# Reading a nanobody interface on an OB-fold protein

A threonine in one of the target's strands sits in the middle of this site, between a hydrophobic helix face and a mixed polar and nonpolar patch of sheet. The target is a bacterial OB-fold domain-containing protein, and the binder is a 126-residue nanobody. Every structure and binding effect here is computed, and none is measured.

Target sequence: MPAEDSAEKPLIQLREILSQTAEKGDATISGVVIKRISPGNYLIHDGTGTLEVDIPHHKLPPGGLLPHTPIRLQGVIQHDGNESLEIDVDTIHWSF

Starting nanobody: QVQLQESGGGLVQAGGSLTLSCAVSGLIFSINAIGWFRQAPGKEREFVAAISWRGGSTYYTDSVKGRFTISRDNAKNTVFLQMNSLKPEDTAVYYCAADLHVGPGPVDNEAYYIYWGQGTQVTVSS

Numbering runs sequentially along each chain, not by an antibody scheme. The binder's CDR3 loop pairs its backbone with that threonine, target Thr50. Each round edits the current lead, initially this starting design. Residues belong to the binder unless marked as the target's.

## Round 1: Ile114 to Tyr

Problem: Ile114 in CDR3 rests against target Thr50. Does tyrosine here give predicted binding at least as good as the current lead's?

Solution: No, it falls far short, and no reliable pose emerges. The larger ring may not fit among its present neighbours.

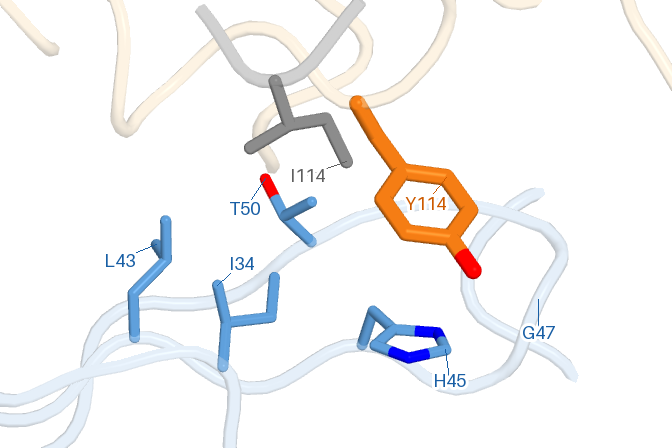
Ile114 to Tyr near target His45 and Thr50, with the old side chain gray, the new orange and target residues blue. Only one of the repeated predictions is pictured each time, with dashes for its possible hydrogen bonds; the text counts only contacts that most of the models share.

## Round 2: Pro104 to Leu, Tyr112 to Ser, Ile114 to Val

Problem: In CDR3, Pro104 has no lasting contact and Ile114 meets target Thr50. Tyr112 covers target Ile37, Leu43 and Glu52, hydrogen-bonding to the last. Do these edits push predicted affinity up or down?

Solution: Far down, with the pose uncertain. Shrinking two contact residues plausibly uncovers the sheet.

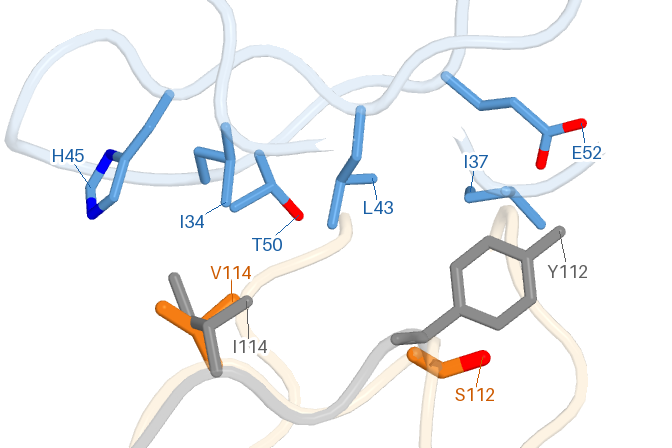
Tyr112 to Ser and Ile114 to Val on the earlier pose, near target Leu43, Thr50 and Glu52.

## Round 3: His101 to Ser, Val102 to Phe, Tyr112 to Leu

Problem: His101 and Val102 in CDR3 make backbone hydrogen bonds to target Thr50. Val102 also nestles among target Leu14, Ile17, Leu18 and Leu51, while Tyr112 bonds to target Glu52. Help, hindrance or neither?

Solution: A large predicted hindrance, leaving no dependable pose. Phenylalanine may overfill the pocket, and leucine lacks tyrosine's hydroxyl.

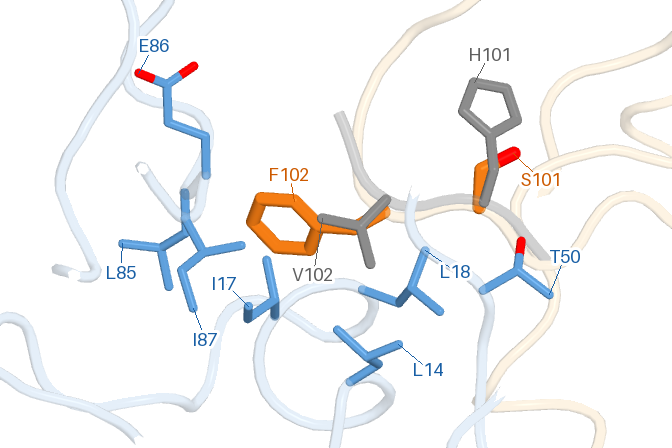
Val102 to Phe and His101 to Ser on the earlier pose, near target Leu14, Ile17, Leu18 and Thr50.

## Round 4: Asn32 to Ser, Arg54 to Tyr, Val102 to Phe

Problem: Asn32 in CDR1 grazes target Leu18, and Val102 fills the hydrophobic pocket. Arg54 in CDR2 lies against target Ser19 and Gln20, bonding to the serine's backbone. How does predicted binding shift?

Solution: Sharply downward, without a settled pose. Phe102 is again a suspect, though losing the arginine could also matter.

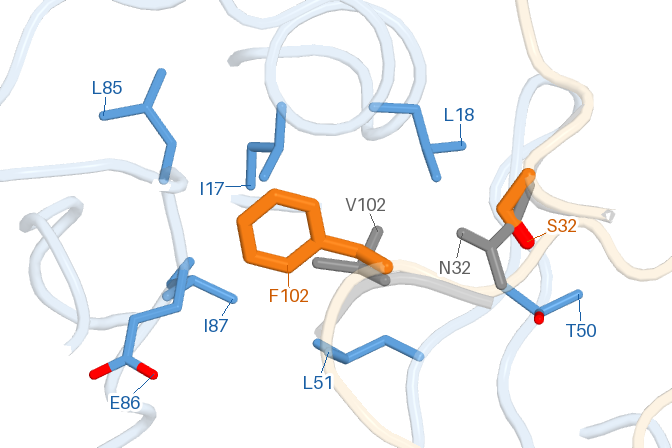
Val102 to Phe and Asn32 to Ser on the earlier pose, near target Ile17, Leu18 and Leu51.

## Round 5: Ala111 to Tyr

Problem: Ala111 in CDR3 hydrogen-bonds through its backbone to target Lys35. Does tyrosine at least match the current lead?

Solution: No, it is predicted to fall short. The backbone bond survives and His101 gains packing against target Thr50, so the contacts do not explain the loss.

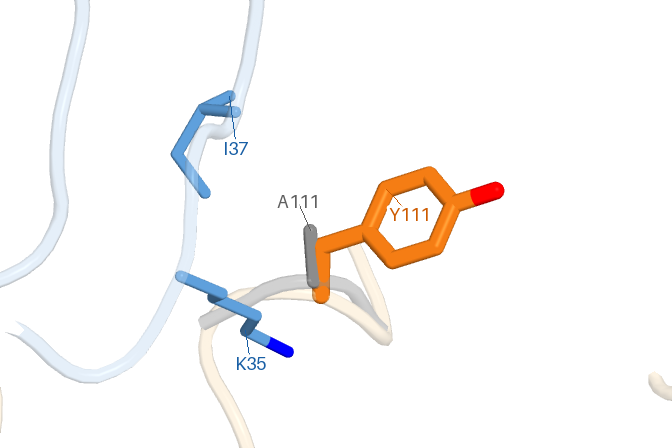
Ala111 to Tyr near target Lys35 and Ile37.

## Round 6: Ser30 to Asn, Leu100 to Asn, Tyr115 to Phe

Problem: Ser30 in CDR1 bonds to the backbone of target Thr48. In CDR3, Leu100 lies on target Gly49 and pairs with target Thr50, while Tyr115 bonds to target His45. Up or down?

Solution: Predicted affinity goes far down, and the pose is unresolved. Polar asparagine may suit Leu100's packing role poorly, but the edits cannot be separated.

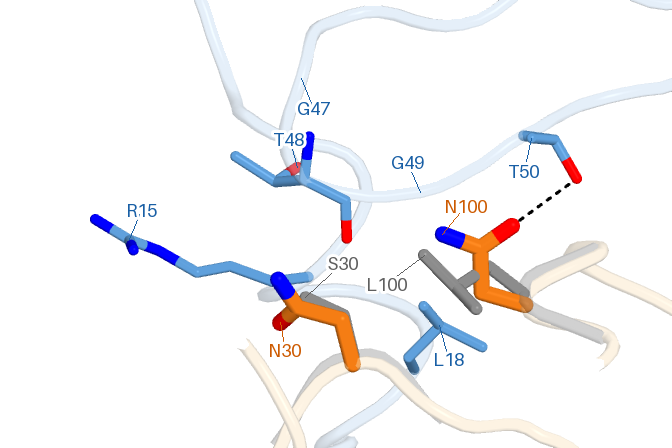
Leu100 to Asn and Ser30 to Asn near target Thr48, Gly49 and Thr50.

## Round 7: Asn32 to Tyr, Val102 to Ala

Problem: Asn32 only brushes target Leu18, whereas Val102 reaches into the pocket beside it. Does this pair help, hinder or do neither?

Solution: It hinders predicted binding greatly, with no trustworthy pose. Alanine may leave a cavity, or the new ring may crowd the helix.

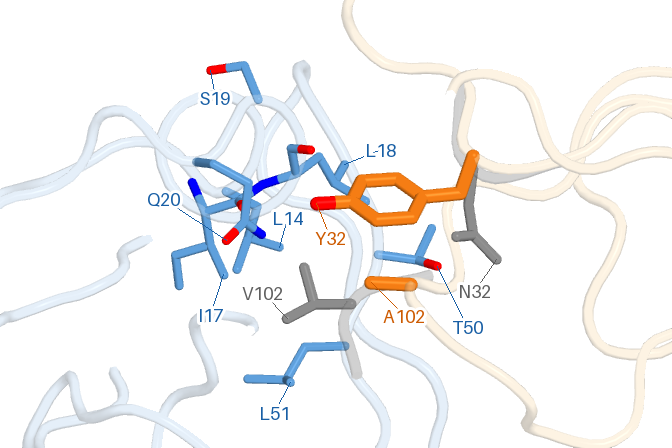
Val102 to Ala and Asn32 to Tyr on the earlier pose, near target Leu14, Leu18 and Leu51.

## Round 8: Leu27 to Tyr, His101 to Tyr

Problem: Leu27 in CDR1 skims target Gly47, and His101's backbone bonds to target Thr50. Does modelled binding shift with two new tyrosines?

Solution: It shifts steeply downward, and placement becomes uncertain. Extra bulk at 101 might disturb the strand pairing, though either edit could be responsible.

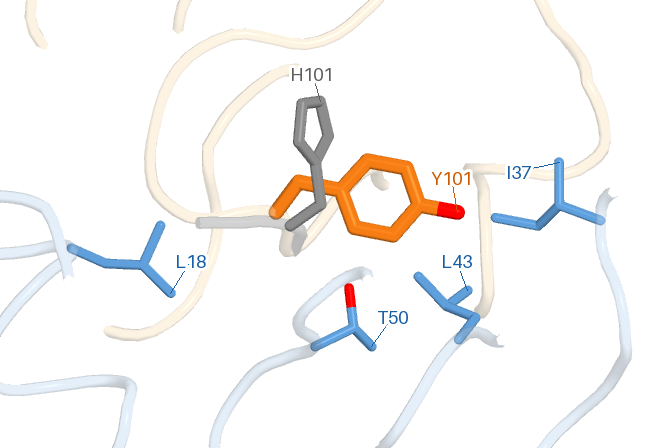
His101 to Tyr on the earlier pose, near target Leu43 and Thr50.

## Round 9: Phe29 to Ser, Arg54 to Ala, Tyr112 to Thr

Problem: Phe29 in CDR1 lightly touches target Arg15, Leu18 and Ser19. Arg54 bonds to target Ser19, and Tyr112 to target Glu52. Does this variant hold level with the current lead?

Solution: No, it is predicted to be far weaker, with no clear pose. Alanine and threonine are probably too short to preserve those bonds.

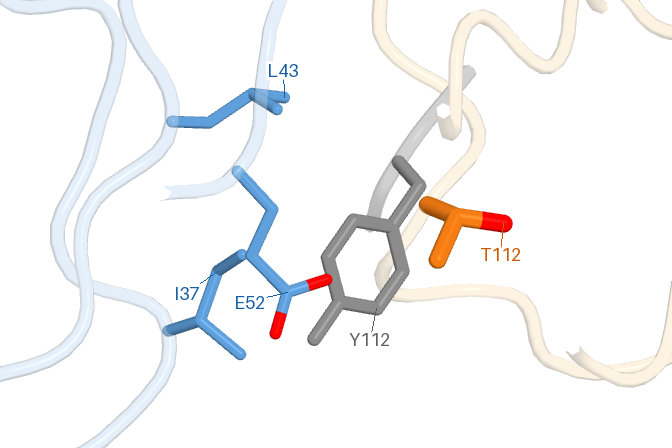
Tyr112 to Thr near target Ile37, Leu43 and Glu52.

## Round 10: Ser30 to Gly, Val102 to Arg, Ala111 to Ile

Problem: Ser30 bonds to target Thr48, Val102 occupies the pocket, and Ala111 bonds to target Lys35. Which way does predicted affinity move?

Solution: Far down, and no convincing pose remains. Putting a long, charged arginine among hydrophobic side chains is the likeliest cost.

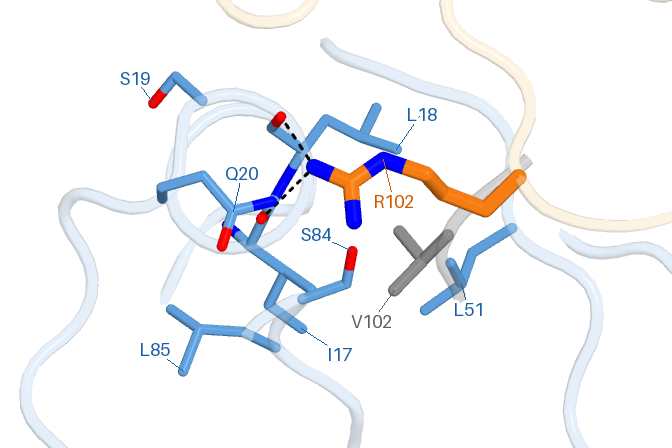
Val102 to Arg near target Ile17, Leu18 and Leu51.

## Round 11: Phe29 to Ser

Problem: Phe29 makes only glancing contact with the target helix at Arg15, Leu18 and Ser19. Is serine alone a help, a hindrance or neither?

Solution: A predicted help, and this becomes the current lead. Ser29 hydrogen-bonds to target Arg15, and Ala111 gains packing on target Ile37. A small polar group seems to suit this exposed edge, which suggests that round 9 suffered from its other edits.

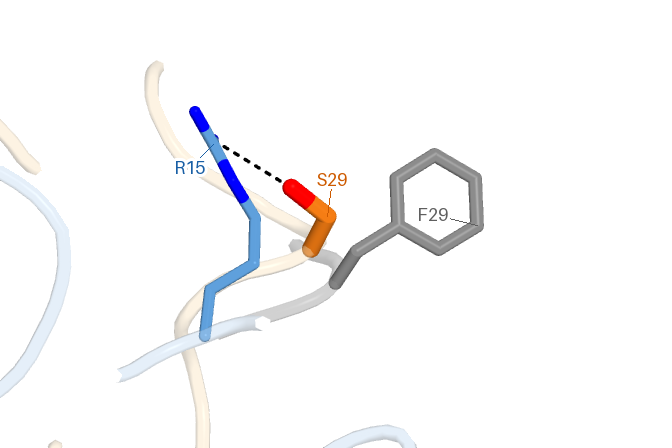
Phe29 to Ser near target Arg15.

## Round 12: Leu27 to Asn, Ser30 to Gly, Ile114 to Tyr

Problem: Leu27 grazes target Arg15 and Gly47, Ser30 bonds to target Thr48, and Ile114 now rests on target His45. How does predicted binding respond?

Solution: It drops heavily, without a reliable pose. The ring at 114 may again be crowded, or the two CDR1 edits may loosen that loop.

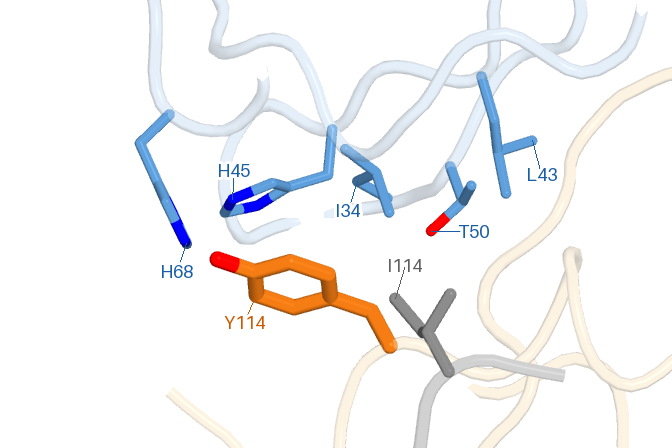
Ile114 to Tyr near target Leu43, His45 and Thr50.

## Round 13: Ser29 to Phe, Val107 to Pro

Problem: Ser29 bonds to target Arg15, while Val107 in CDR3 has no lasting contact. Is this variant at least the current lead's equal?

Solution: No, its predicted binding is weaker. Phe29 merely brushes the helix, and Pro107 stays clear of the target. Ile114 regains target Thr50, but bonds to target Lys35 and His45 disappear, as does Tyr112's packing on target Ile37. Undoing round 11 probably contributes, and proline may reshape CDR3.

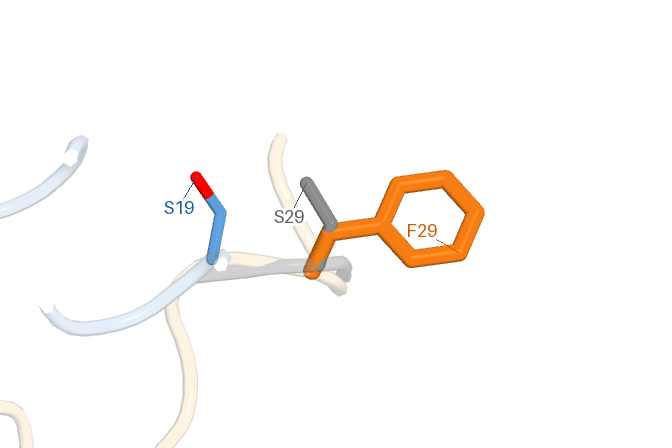
Ser29 to Phe near target Ser19, with the old binder laid onto the new pose.

## Round 14: Ser30 to Gly, Ile114 to Tyr, Tyr115 to Ile

Problem: Ser30 bonds to target Thr48. Ile114 rests on target His45, and Tyr115 hydrogen-bonds to it. Do these edits raise or lower predicted affinity?

Solution: They raise it, and all three carry forward. Tyr114 takes over the bond to target His45 and lies across target His45, Gly47 and Thr50. Ile115 makes no lasting contact, and Gly30 only skims the helix. Leu100 moves from target Gly49 to Leu18, His101 bonds to target Thr50 by its side chain instead of its backbone, and Ala111 loses its bond.

Perhaps only one tyrosine fits here, since rounds 1 and 12 both kept Tyr115. Round 12 also altered Leu27, however, so this remains an inference.

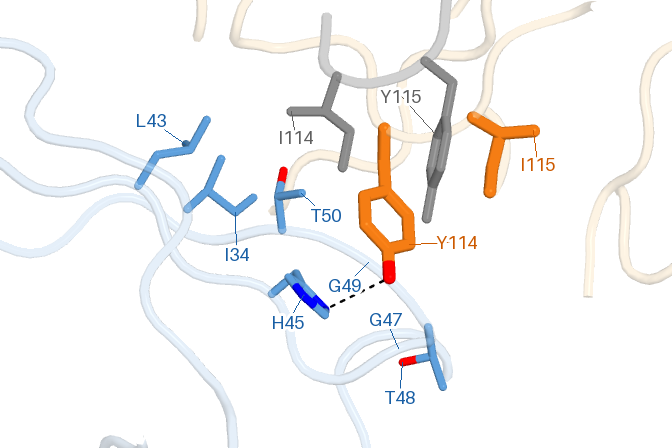
Ile114 to Tyr and Tyr115 to Ile near target His45, Gly47 and Thr50.

## Round 15: Gly30 to Met, Tyr112 to Met, Tyr114 to Leu

Problem: Gly30 grazes target Leu18 and Ser19. Tyr112 and Tyr114 lie on the sheet, bonding to target Glu52 and His45 respectively. Help, hindrance or neither?

Solution: A severe predicted hindrance, with the pose in doubt. Methionine and leucine offer hydrophobic bulk but presumably cannot replace the tyrosines' hydrogen bonds.

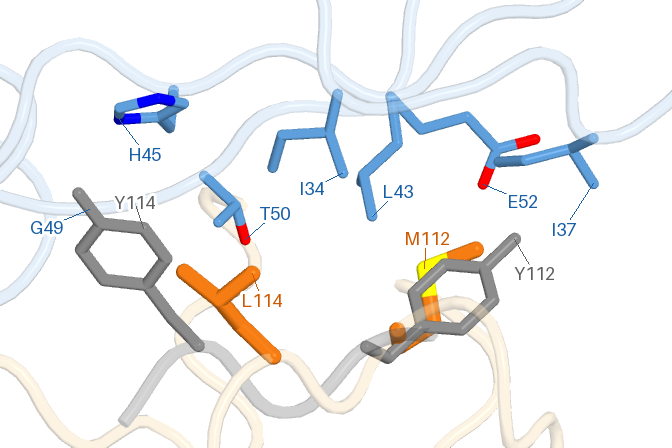
Tyr114 to Leu and Tyr112 to Met near target Leu43, His45 and Glu52.

## Round 16: Ser29 to Ile, Tyr114 to Arg

Problem: Ser29 now just brushes target Leu18 and Ser19, while Tyr114 covers target His45, Gly47 and Thr50. Does predicted binding move?

Solution: It moves far downward, and no firm pose emerges. Flexible arginine may substitute poorly for the ring, and isoleucine returns hydrophobic bulk to 29.

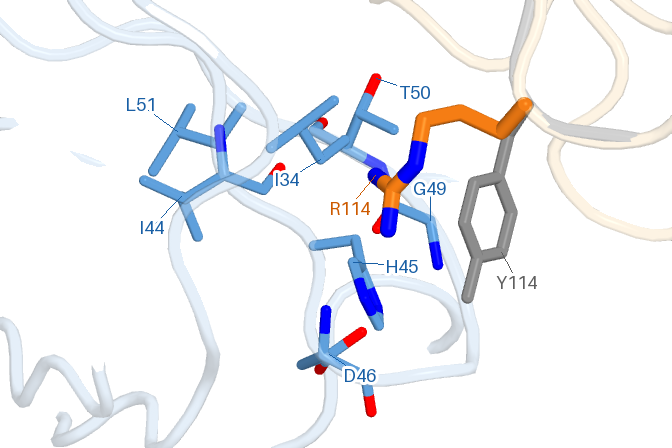
Tyr114 to Arg on the earlier pose, near target His45, Gly49 and Thr50.

## Round 17: Val102 to Ala

Problem: Val102 still sits among target Leu14, Ile17, Leu18 and Leu51. Does alanine alone keep pace with the current lead?

Solution: No, predicted binding falls far short, with no dependable pose. Alanine can still make backbone bonds, so the likely cost is the two methyl groups that filled the pocket.

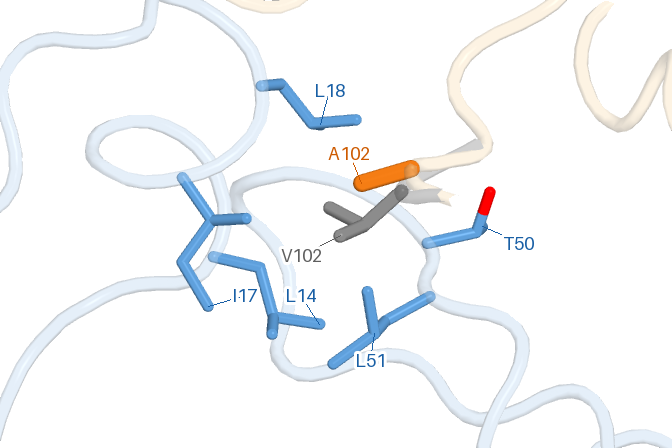
Val102 to Ala near target Leu14, Ile17, Leu18 and Leu51.

## Round 18: Leu27 to Ile, Tyr114 to Asn

Problem: Leu27 now leans on target Arg15, and Tyr114 both covers and bonds to target His45. Does modelled affinity rise or fall?

Solution: It falls a long way, leaving the pose unsettled. Asparagine probably lacks the ring's reach and surface, although branching at 27 may also contribute.

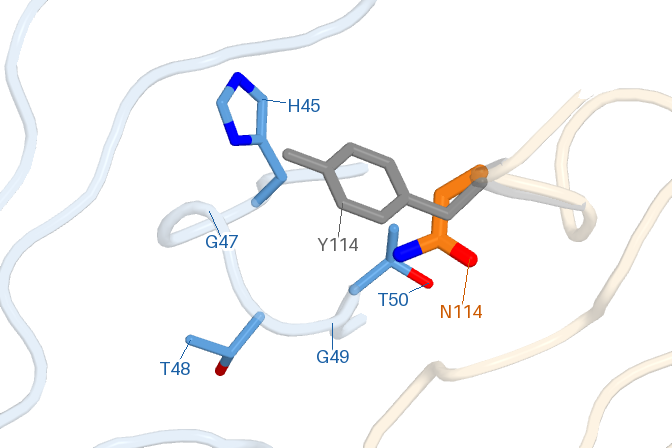
Tyr114 to Asn on the earlier pose, near target His45, Gly47 and Thr50.

## Round 19: Ser52 to Gly, Gly105 to Arg

Problem: Neither Ser52 in CDR2 nor Gly105 in CDR3 steadily touches the target. Do these edits help, hinder or do neither?

Solution: They help predicted binding, and both are kept. Neither new residue makes a steady contact, but His101 gains packing on target Thr50, and Tyr114 on target Gly49. The effect may be indirect, through loop shape, and neither edit can take sole credit.

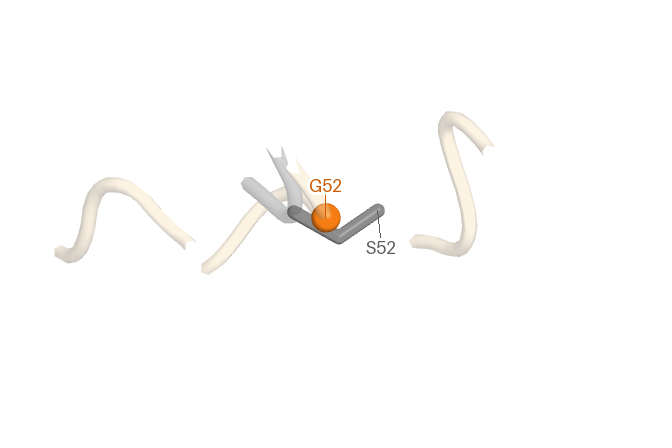
Ser52 to Gly, with no target residue close enough to be drawn.

## What this target wants

The round 19 design is the best overall, with a confidently modelled interface and far better predicted binding than the start. It carries Phe29 to Ser, Ser30 to Gly, Ser52 to Gly, Gly105 to Arg, Ile114 to Tyr and Tyr115 to Ile.

Final nanobody: QVQLQESGGGLVQAGGSLTLSCAVSGLISGINAIGWFRQAPGKEREFVAAIGWRGGSTYYTDSVKGRFTISRDNAKNTVFLQMNSLKPEDTAVYYCAADLHVGPRPVDNEAYYYIWGQGTQVTVSS

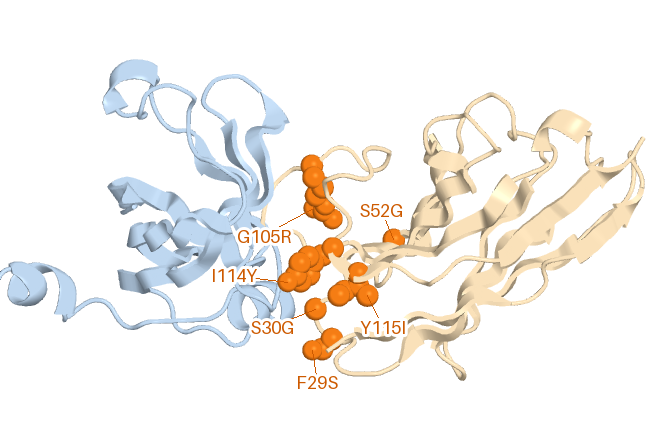
The final complex, with the target pale blue, the binder pale orange and the changed side chains as orange spheres.

The predictions favor an interface carried by CDR3. Leu100 and Val102 pair their backbones with target Thr50, and His101 adds a hydrogen bond and packing along that strand. Leu100 supplies hydrophobic contact with target Leu18. Position 102 favors a compact, branched side chain for the pocket of target Leu14, Ile17, Leu18 and Leu51.

On the sheet, the predictions favor rings that both pack and hydrogen-bond: Tyr112 for target Leu43 and Glu52, and Tyr114, accompanied by Ile115, for target His45 and the adjoining loop. At the rim, Leu27 meets target Arg15, Gln1 bonds to the backbone of target Gly47, and small, polar serine is preferred at 29.

The clearest things to avoid are alanine at 102, tyrosine at 111, and Tyr114 alongside Tyr115. Bulk or charge at 102 and replacements for Tyr112 or Tyr114 also fare badly in the predictions, though they appear only in combination with other edits.